User: The target here is the Rifampin ADP-ribosyltransferase domain-containing protein, from Bacteria. Its binding site poses a mixed problem. Greasy residues such as V44, W59, M92, M126, L133 and I141 want to be covered, yet they sit among charges of both signs: R43, R101, K90 and K91 on one side of the ledger, D84, D139 and D143 on the other. A binder has to bury the first group without leaving the second badly matched. Here are the two chains.

Target sequence: MVPQIPKPFEVYQAGVFLHGTRADLSVGDLLVPGRLSNYDRDRVMNHVYVTETLDAAVWGAEMAAGDGRCRILVVEPQGHVEDDPNVTDKKMPGNPTRSYRTKEPVRIVGEITDWVGHTEEQLQSMRAGLADLRRRGLDVIYD

Starting binder, 72 residues: SKFDLAENFSEFPQMPEEDQIDILFKILRERAGIDITREEFVERFEKYAKENGGKNMFTLFMLFLKVLKENQ

In silico complex, binder last:
Amino acid sequence: MVPQIPKPFEVYQAGVFLHGTRADLSVGDLLVPGRLSNYDRDRVMNHVYVTETLDAAVWGAEMAAGDGRCRILVVEPQGHVEDDPNVTDKKMPGNPTRSYRTKEPVRIVGEITDWVGHTEEQLQSMRAGLADLRRRGLDVIYD
Amino acid sequence: SKFDLAENFSEFPQMPEEDQIDILFKILRERAGIDITREEFVERFEKYAKENGGKNMFTLFMLFLKVLKENQ
């Protein structure tokens, strides 16, 4: 069996939603909105995010805080999901939106285990960008 | 209220593009002080991404930010 390589913007499988995390979740559990609302109430904190691309989910798991192993969960939204109709009408080459947000819980229904993480070079580049943003004082937004 | 992109970076790659753009625009305008409209940002950033395809949105933004700073 060939492990699945995360390619930018490639749909993993039509109709299958993914969520990358380090959280200790099991099939049947619900991932609910508002876990982040204990900090504040902007719209980023009021949604669960799901994606159709392995690349986005793998980044999500790799960039998650904590010491849990990276996991790519298959999830089933329990309600309405929203995409990005106002920006993606023009479809940017190399960065099309295949991610969604929801205010409803999503259920863990499976896990992908035969995937390959991003290369060390990719990881270093992403973390260097975050470090540069932080060094410039640009990583925090106020409302 | 406060949003720390570095502490929440697990979420950012998994967001729909509009949410990503909203965050990046706020960084650009409100933190980096680059005075352009959201519509101008989106148009110019989309053009930049088209010319520099194959990179994730955050990487493209960091490169784009350097271009804008050099042209001030």
């Amino acid at each position: 069996m060939v492990p699945q390589i995360p390619k930018p913007f490639e749909v993993y499988q039509a109709g299958v939603f993914l969520h990358g995390t380090r959280a200790d979740l099991s099939v049947g559990d619900l991932l609910v909105p508002g876990r982040l609302s204990n900090y504040d109430r902007d719209r980023v904190m009021n949604h669960v995010y799901v994606t159709e691309t392995l690349d986005a989910a793998v980044w999500g798991a790799e960039m998650a805080a904590g010491d849990g192993r990276c996991r790519i969960l298959v999830v089933e939204p329990q309600g309405h999901v929203e995409d990005d109709p106002n920006v993606t009408d023009k479809k940017m080459p190399g960065n099309p939106t295949r991610s969604y947000r929801t205010k409803e819980p999503v259920r863990i229904v499976g896990e992908i285990t035969d995937w390959v993480g991003h290369t060390e070079e990719q990881l270093q580049s992403m973390r260097a960008g975050l470090a540069d943003l932080r060094r410039r004082g640009l990583d925090v937004i106020y409302d | 209220s406060k949003f720390d992109l570095a502490e929440n970076f697990s979420e950012f790659p998994q967001m729909p593009e509009e949410d990503q753009i909203d965050i990046l625009f706020k960084i650009l305008r409100e933190r980096a002080g680059i005075d352009i409209t959201r519509e101008e940002f989106v148009e110019r950033f989309e053009k930049y991404a088209k010319e520099n395809g194959g990179k994730n949105m955050f990487t493209l933004f960091m490169l784009f930010l350097k271009v804008l700073k050099e042209n001030q």

Advisor: One caution first: every pose and every outcome we discuss is computed by a structure prediction model, and none has been tested in the laboratory. The starting binder is the first parent. A mutant predicted to be better replaces it; otherwise the parent stays.

User: Start with E17M. In the parent, E17 opens the binder's helix 2 and lies against the target's M92. Up, down, or flat: how does the mutation affect binding?

Advisor: Up, by a plain margin in the predictions, so E17M joins the parent. M17 now rests against the target's P96, and the binder's N56 newly reaches W59 and M126. The likely reason is polarity: an uncharged, flexible side chain suits the nonpolar surface around M92 and P96 better than a carboxylate does.

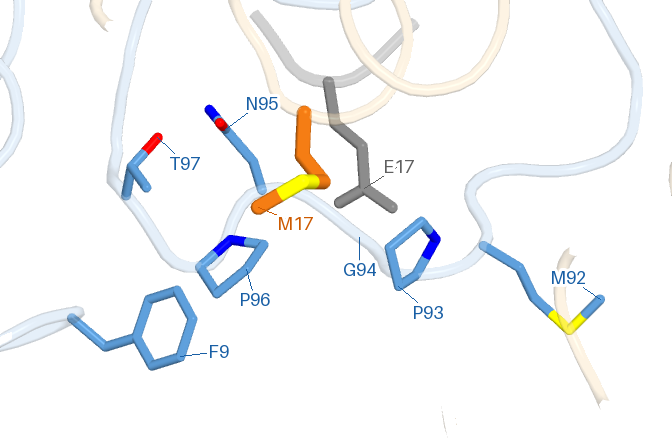
Close-up of E17M, with the old side chain in gray, the new one in orange and target residues, including M92, P96 and T97, in blue. Only one of the repeated predictions is pictured each time, with dashes for its possible hydrogen bonds; some don't hold up in repeat predictions, and the text doesn't count them.

User: Next, a double mutant: M15F with I23V. M15 sits in the loop before helix 2 and touches the target's Y49; I23, within helix 2, only grazes V44 and I141. Does the pair favour or disfavour binding?

Advisor: It strongly disfavours binding, as predicted, and the parent is unchanged. The model cannot settle on a reliable pose, so there are no new contacts to interpret. One mutation adds a rigid aromatic ring and the other trims a side chain, but nothing here separates their effects.

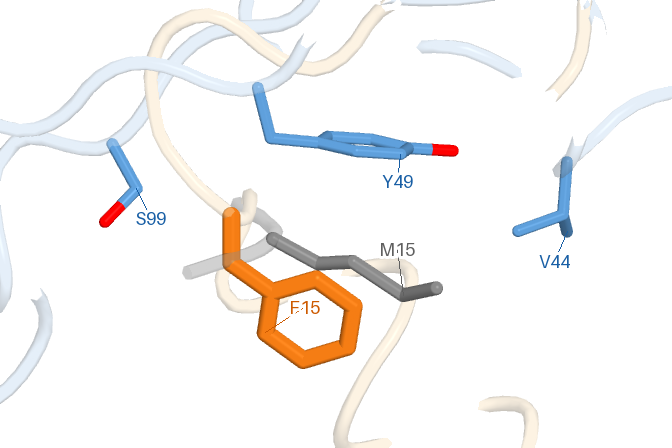
Close-up of M15F, the mutant laid onto the earlier design's pose, with target residues V44, Y49 and S99.

User: What about I27F? I27 is further along helix 2, against the target's L133 and I141. How would you characterise the binding outcome?

Advisor: Severely impaired binding is predicted, and the parent stays. Again the model finds no pose it trusts. Both side chains are greasy, so polarity is not the issue; a plausible inference is that the larger, flat ring does not fit where the branched isoleucine does.

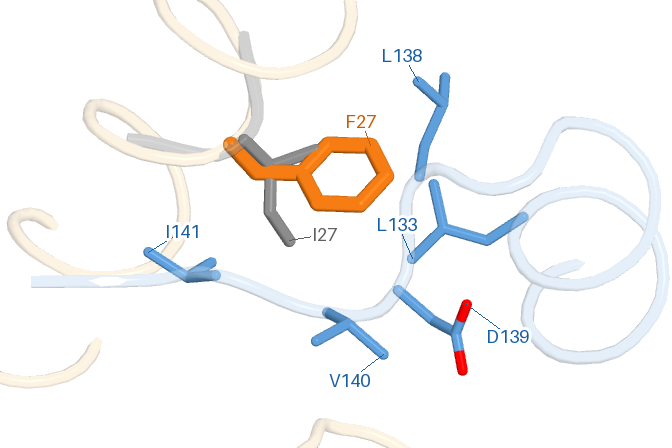
Close-up of I27F, the mutant laid onto the earlier design's pose, with target residues L133, L138, D139, V140 and I141.

User: Now D4N together with E18N. D4, on the binder's strand 1, lies against V140 but close to D139, which carries the same charge. E18, on helix 2, touches P85 and is close to D84, another like charge. Up, down, or flat?

Advisor: Up, again plainly, in the predictions. Both mutations enter the parent. N4 keeps its contact with the target's V140, while N18 makes only light contact with D84, K91 and M92. Easing repulsion between negative charges is a reasonable explanation, but the two changes came together, so neither can claim the gain.

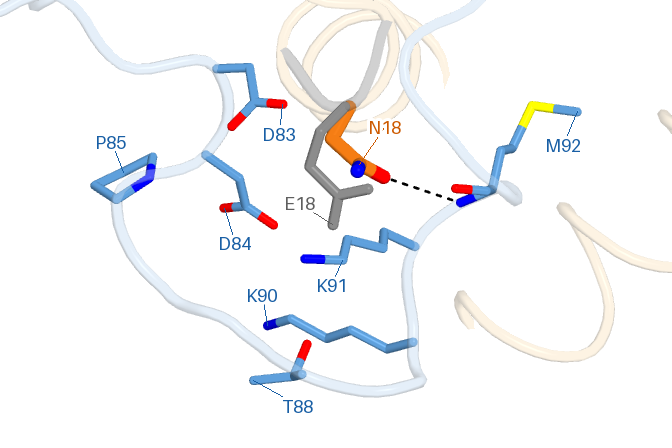
Close-up of E18N, with target residues D83, D84, P85, K91 and M92.

User: E30Q, then. E30 is late in helix 2 and just brushes the target's I141 and Y142. Does the mutation favour or disfavour binding?

Advisor: It favours binding, by a plain predicted margin, and is carried forward. Q30 brushes the same two residues, so its own contacts don't explain the result. The visible change is elsewhere: the backbones of the binder's M15 and M17 now hydrogen-bond to the target's T97, although I27 loses L133. How a change at position 30 would cause that is unclear.

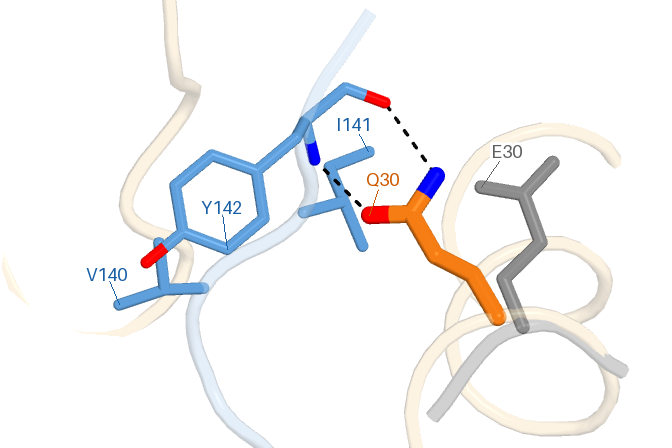
Close-up of E30Q, with target residues V140, I141 and Y142.

User: So the parent now carries E17M, D4N, E18N and E30Q. Take F3M. F3 is on strand 1, covering the target's V44, M45 and I141, with its backbone paired to that of I141. What is the binding outcome?

Advisor: Impaired binding is predicted, so F3 stays. M3 keeps the backbone pairing and still touches V44 and I141, but it gives up M45. The backbone hydrogen bonds from M15 and M17 to T97 vanish too. Methionine is greasy enough, so the likely loss is the broad aromatic face that covers this patch.

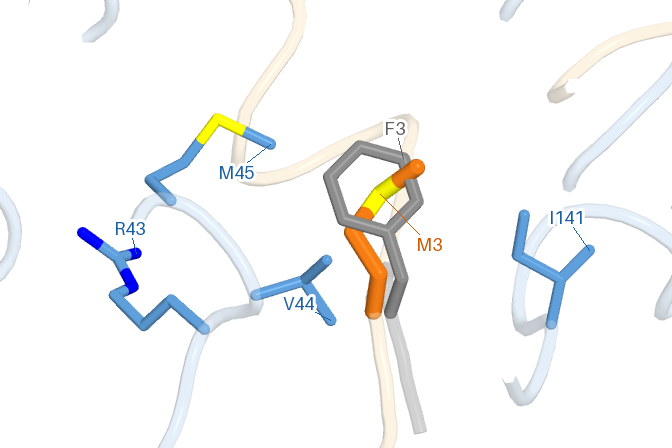
Close-up of F3M, with target residues R43, V44, M45 and I141.

User: And E46A? E46 is on helix 3, in slight contact with the target's M92 and P93. Up, down, or flat?

Advisor: Down, plainly, by prediction; the parent is kept. A46 actually rests more firmly on M92, so the local contacts don't account for the loss. Elsewhere, M15's backbone bond to T97 disappears and N18 leaves K91, while D19 gains contact with R101. That is a mixed picture without a clear cause.

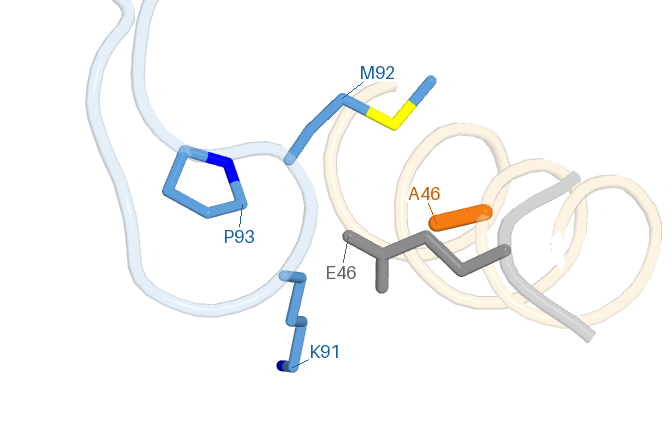
Close-up of E46A, with target residues K91, M92 and P93.

User: F58Y adds a single hydroxyl. F58 is on helix 4, among the target's W59, Q122, S125 and M126. Does it favour or disfavour binding?

Advisor: It does neither; the predicted binding is about the same, and the parent keeps F58. Y58 touches the same four residues. The ring is retained, and the surroundings, partly polar and partly greasy, seem to tolerate the hydroxyl without rewarding it.

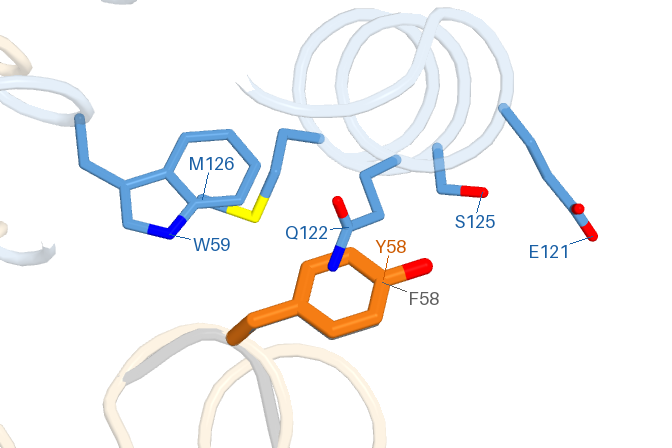
Close-up of F58Y, with target residues W59, Q122, S125 and M126.

User: Another double mutant: D19Q with E46R. D19, on helix 2, forms salt bridges with the target's R43 and R101; E46 we have just met beside M92 and P93. How would you characterise this one?

Advisor: Impaired binding, by a plain predicted margin; the parent stands. Q19 hydrogen-bonds to Y49 and R101, and R46 lies against M92. A neutral amide cannot replace the charge pairing that D19 offers two arginines, which probably matters. Still, E46R may contribute, and the backbone bonds to T97 from M15 and M17 are lost as well.

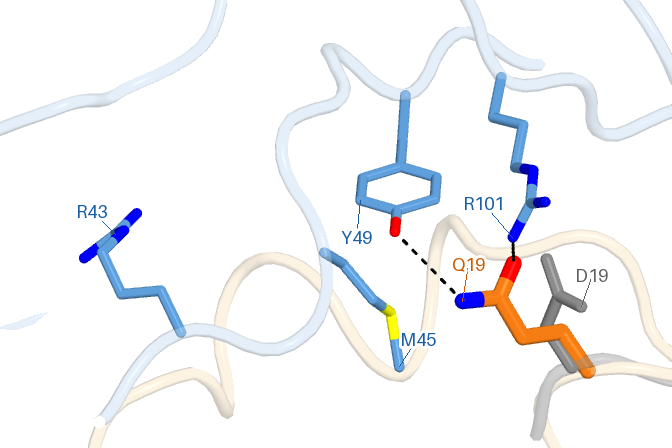
Close-up of D19Q, with target residues R43, M45, Y49 and R101.

User: Staying at position 46, try E46Y alone. The parent's glutamate makes only that light contact with M92 and P93. Up, down, or flat?

Advisor: Down, and by a large predicted margin, so E46 remains. Y46 makes fuller contact with both M92 and P93, yet the whole pose shifts, and M15's backbone bond to T97 goes. A bulky ring may push the binder out of its preferred placement. More contact at one position is no gain if the rest has to move.

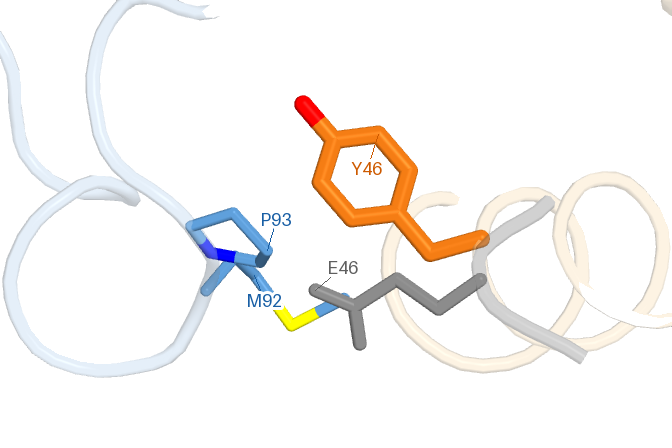
Close-up of E46Y, with target residues M92 and P93.

User: E7D shortens a side chain while keeping its charge. E7 is on helix 1 and hydrogen-bonds to the target's Y39. Favourable or unfavourable?

Advisor: Neither: predicted binding is about the same, and the parent keeps E7. D7 gives up Y39 and forms a salt bridge with the target's R134 instead. One polar contact appears to substitute for the other, which would fit a flat result.

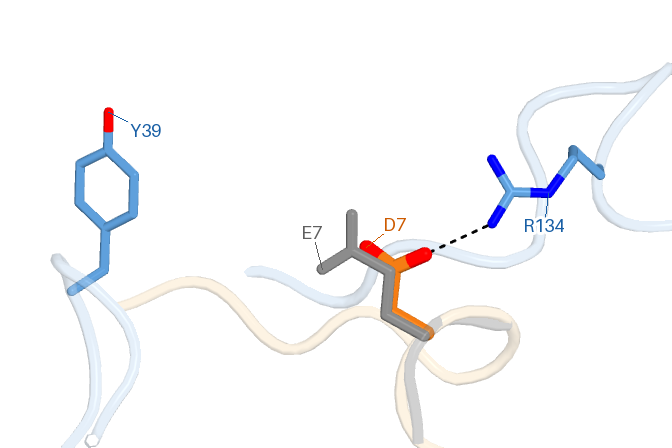
Close-up of E7D, with target residues Y39 and R134.

User: G53A looks tiny. G53 is in the loop between helices 3 and 4 and only skims the target's F9. What is the outcome?

Advisor: Badly impaired binding, according to the predictions; the parent keeps G53. A53 has no steady contact with the target at all. The cause therefore probably lies within the binder: glycine allows backbone shapes that alanine does not, and this loop may need one. Further away, F3 loses V44 and M15 loses its backbone bond to T97.

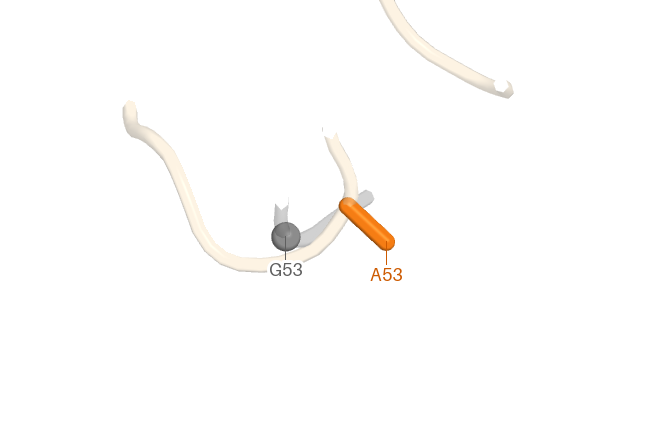
Close-up of G53A, where no target residue is close enough to be drawn.

User: N18D restores a negative charge at a position already changed. N18 hydrogen-bonds to the target's D84 and to the backbone of M92, and it also touches K91. Up, down, or flat?

Advisor: Flat in the predictions, so N18 stays. D18 sits against D84, a like charge, and loses the other contacts; E39's salt bridge with K90 goes too. You might expect a penalty, but none shows. That weakens any simple claim that removing charge at position 18 produced the earlier gain from D4N with E18N.

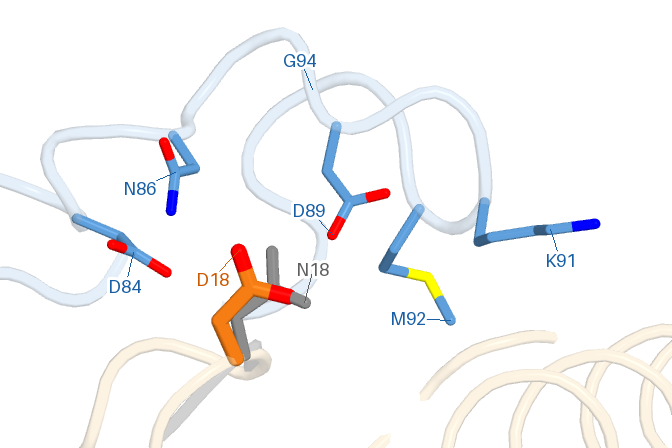
Close-up of N18D, with target residues D84, K91 and M92.

User: Now S1N with S10N. S1, at the binder's start, makes backbone hydrogen bonds to the target's D143. S10, on helix 1, hydrogen-bonds to the backbone of G60 and touches A64. Does the pair favour binding?

Advisor: It disfavours binding, plainly, in the model's view, and the parent is unchanged. N1 keeps the backbone-to-backbone bond with D143 but not the second one its backbone made there. N10 still touches A64 but loses G60. Both positions seem to prefer the smaller serine, though their shares of the loss can't be separated. The backbone bonds to T97 disappear as well.

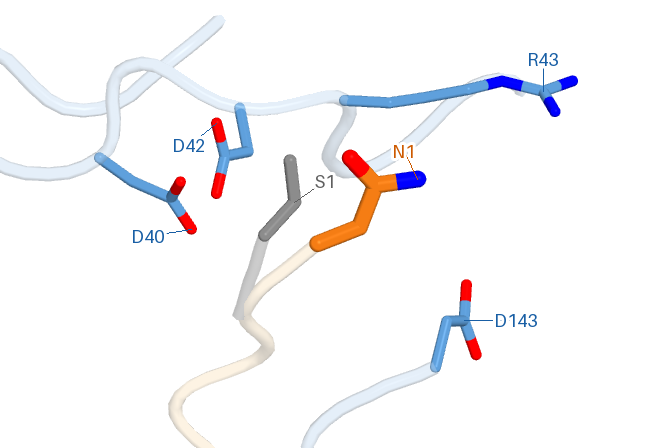
Close-up of S1N, with target residues D40, D42, R43 and D143.

User: F3V with Q14M returns to position 3. F3 covers V44, M45 and I141. Q14, in the loop after helix 1, hydrogen-bonds through its side chain to the backbone of the target's G20, and through its own backbone to S99. What happens?

Advisor: Strongly impaired binding is predicted, and the parent holds. V3 keeps the pairing with I141 but no longer covers V44 or M45. M14 keeps its backbone bond to S99 and touches H19, A57 and G60, but a methionine side chain cannot replace the hydrogen bond to G20. Losing the aromatic ring at position 3 fits the earlier F3M result, but the split between the two mutations is unknown.

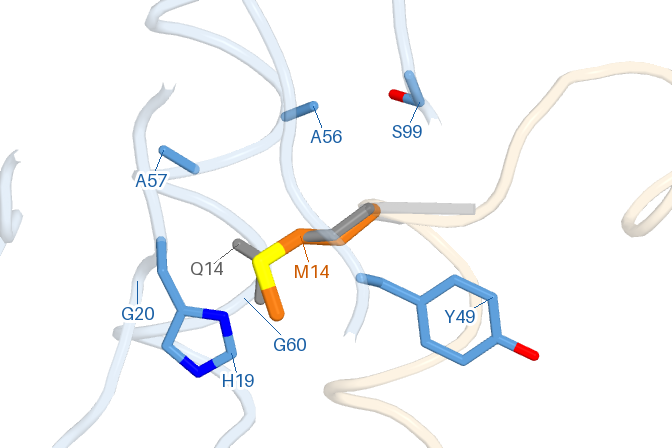
Close-up of Q14M, with target residues H19, G20, A57, G60 and S99.

User: M62Y, on helix 4: M62 touches only the target's S125. Up, down, or flat?

Advisor: Down, by a plain predicted margin, so M62 stays. Yet Y62 gains a good deal locally, touching D132, L133, R136 and L138 and hydrogen-bonding to R136. Those contacts don't explain the loss. Elsewhere, A6 leaves D139, M17 leaves M92, and M15's backbone bond to T97 is gone.

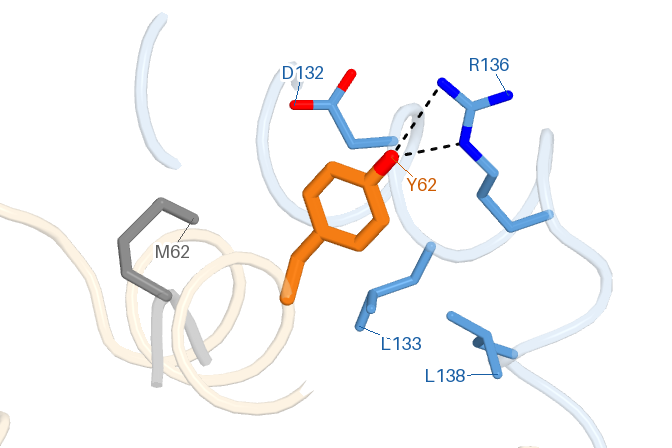
Close-up of M62Y, the old binder laid onto the new pose, with target residues D132, L133, R136 and L138.

User: And S1H, on its own this time? S1's backbone makes those two kinds of hydrogen bond to D143. Does histidine favour or disfavour binding?

Advisor: It disfavours binding, again plainly and again only as predicted. H1 keeps the backbone-to-backbone bond but loses the other, as N1 did. The larger side chain may disturb the snug placement of this chain end. M15 and M17 also lose their backbone bonds to T97.

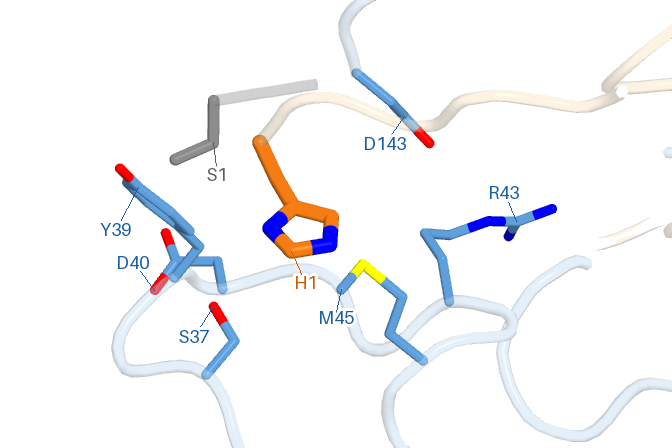
Close-up of S1H, with target residues Y39, D40, R43 and D143.

User: Which design is best overall, then?

Advisor: The parent that emerged from E30Q. It combines E17M, D4N, E18N and E30Q, and its predicted binding is far better than the starting design's.

Final binder: SKFNLAENFSEFPQMPMNDQIDILFKILRQRAGIDITREEFVERFEKYAKENGGKNMFTLFMLFLKVLKENQ

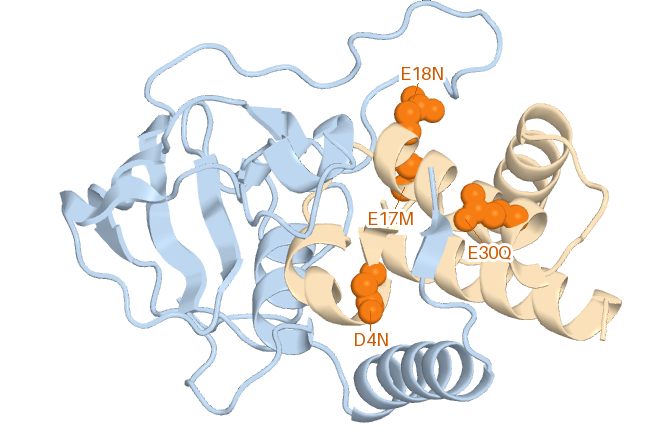
The whole final complex, target in pale blue and binder in pale orange, with the side chains that differ from the start as orange spheres.

User: What does this target want from a binder?

Advisor: The predictions favor a greasy core with well-placed charges around it. At position 3, keep phenylalanine over V44, M45 and I141: methionine alone is worse, and valine fails badly alongside Q14M. At 27, keep isoleucine, not phenylalanine. At 17, methionine suits M92 and P96 better than glutamate.

For the charged parts, an acid at 19 answers R43 and R101, though its only test was shared with E46R. Asparagines at 4 and 18 helped as a pair near D139 and D84, but aspartate at 18 does equally well. Glutamine at 30 helps for reasons the contacts don't show.

Keep serine at 1, glycine at 53, glutamate at 46 and methionine at 62. Positions 7 and 58 tolerate a close relative, aspartate and tyrosine respectively. Avoid judging a mutation by its local contacts alone: E46Y and M62Y both gain them and are still predicted to bind worse. Watch T97 too. Once the parent has M15's backbone bond there, every mutant predicted to be worse loses it, and none of the flat ones does. That makes it a useful warning sign, not a proven cause.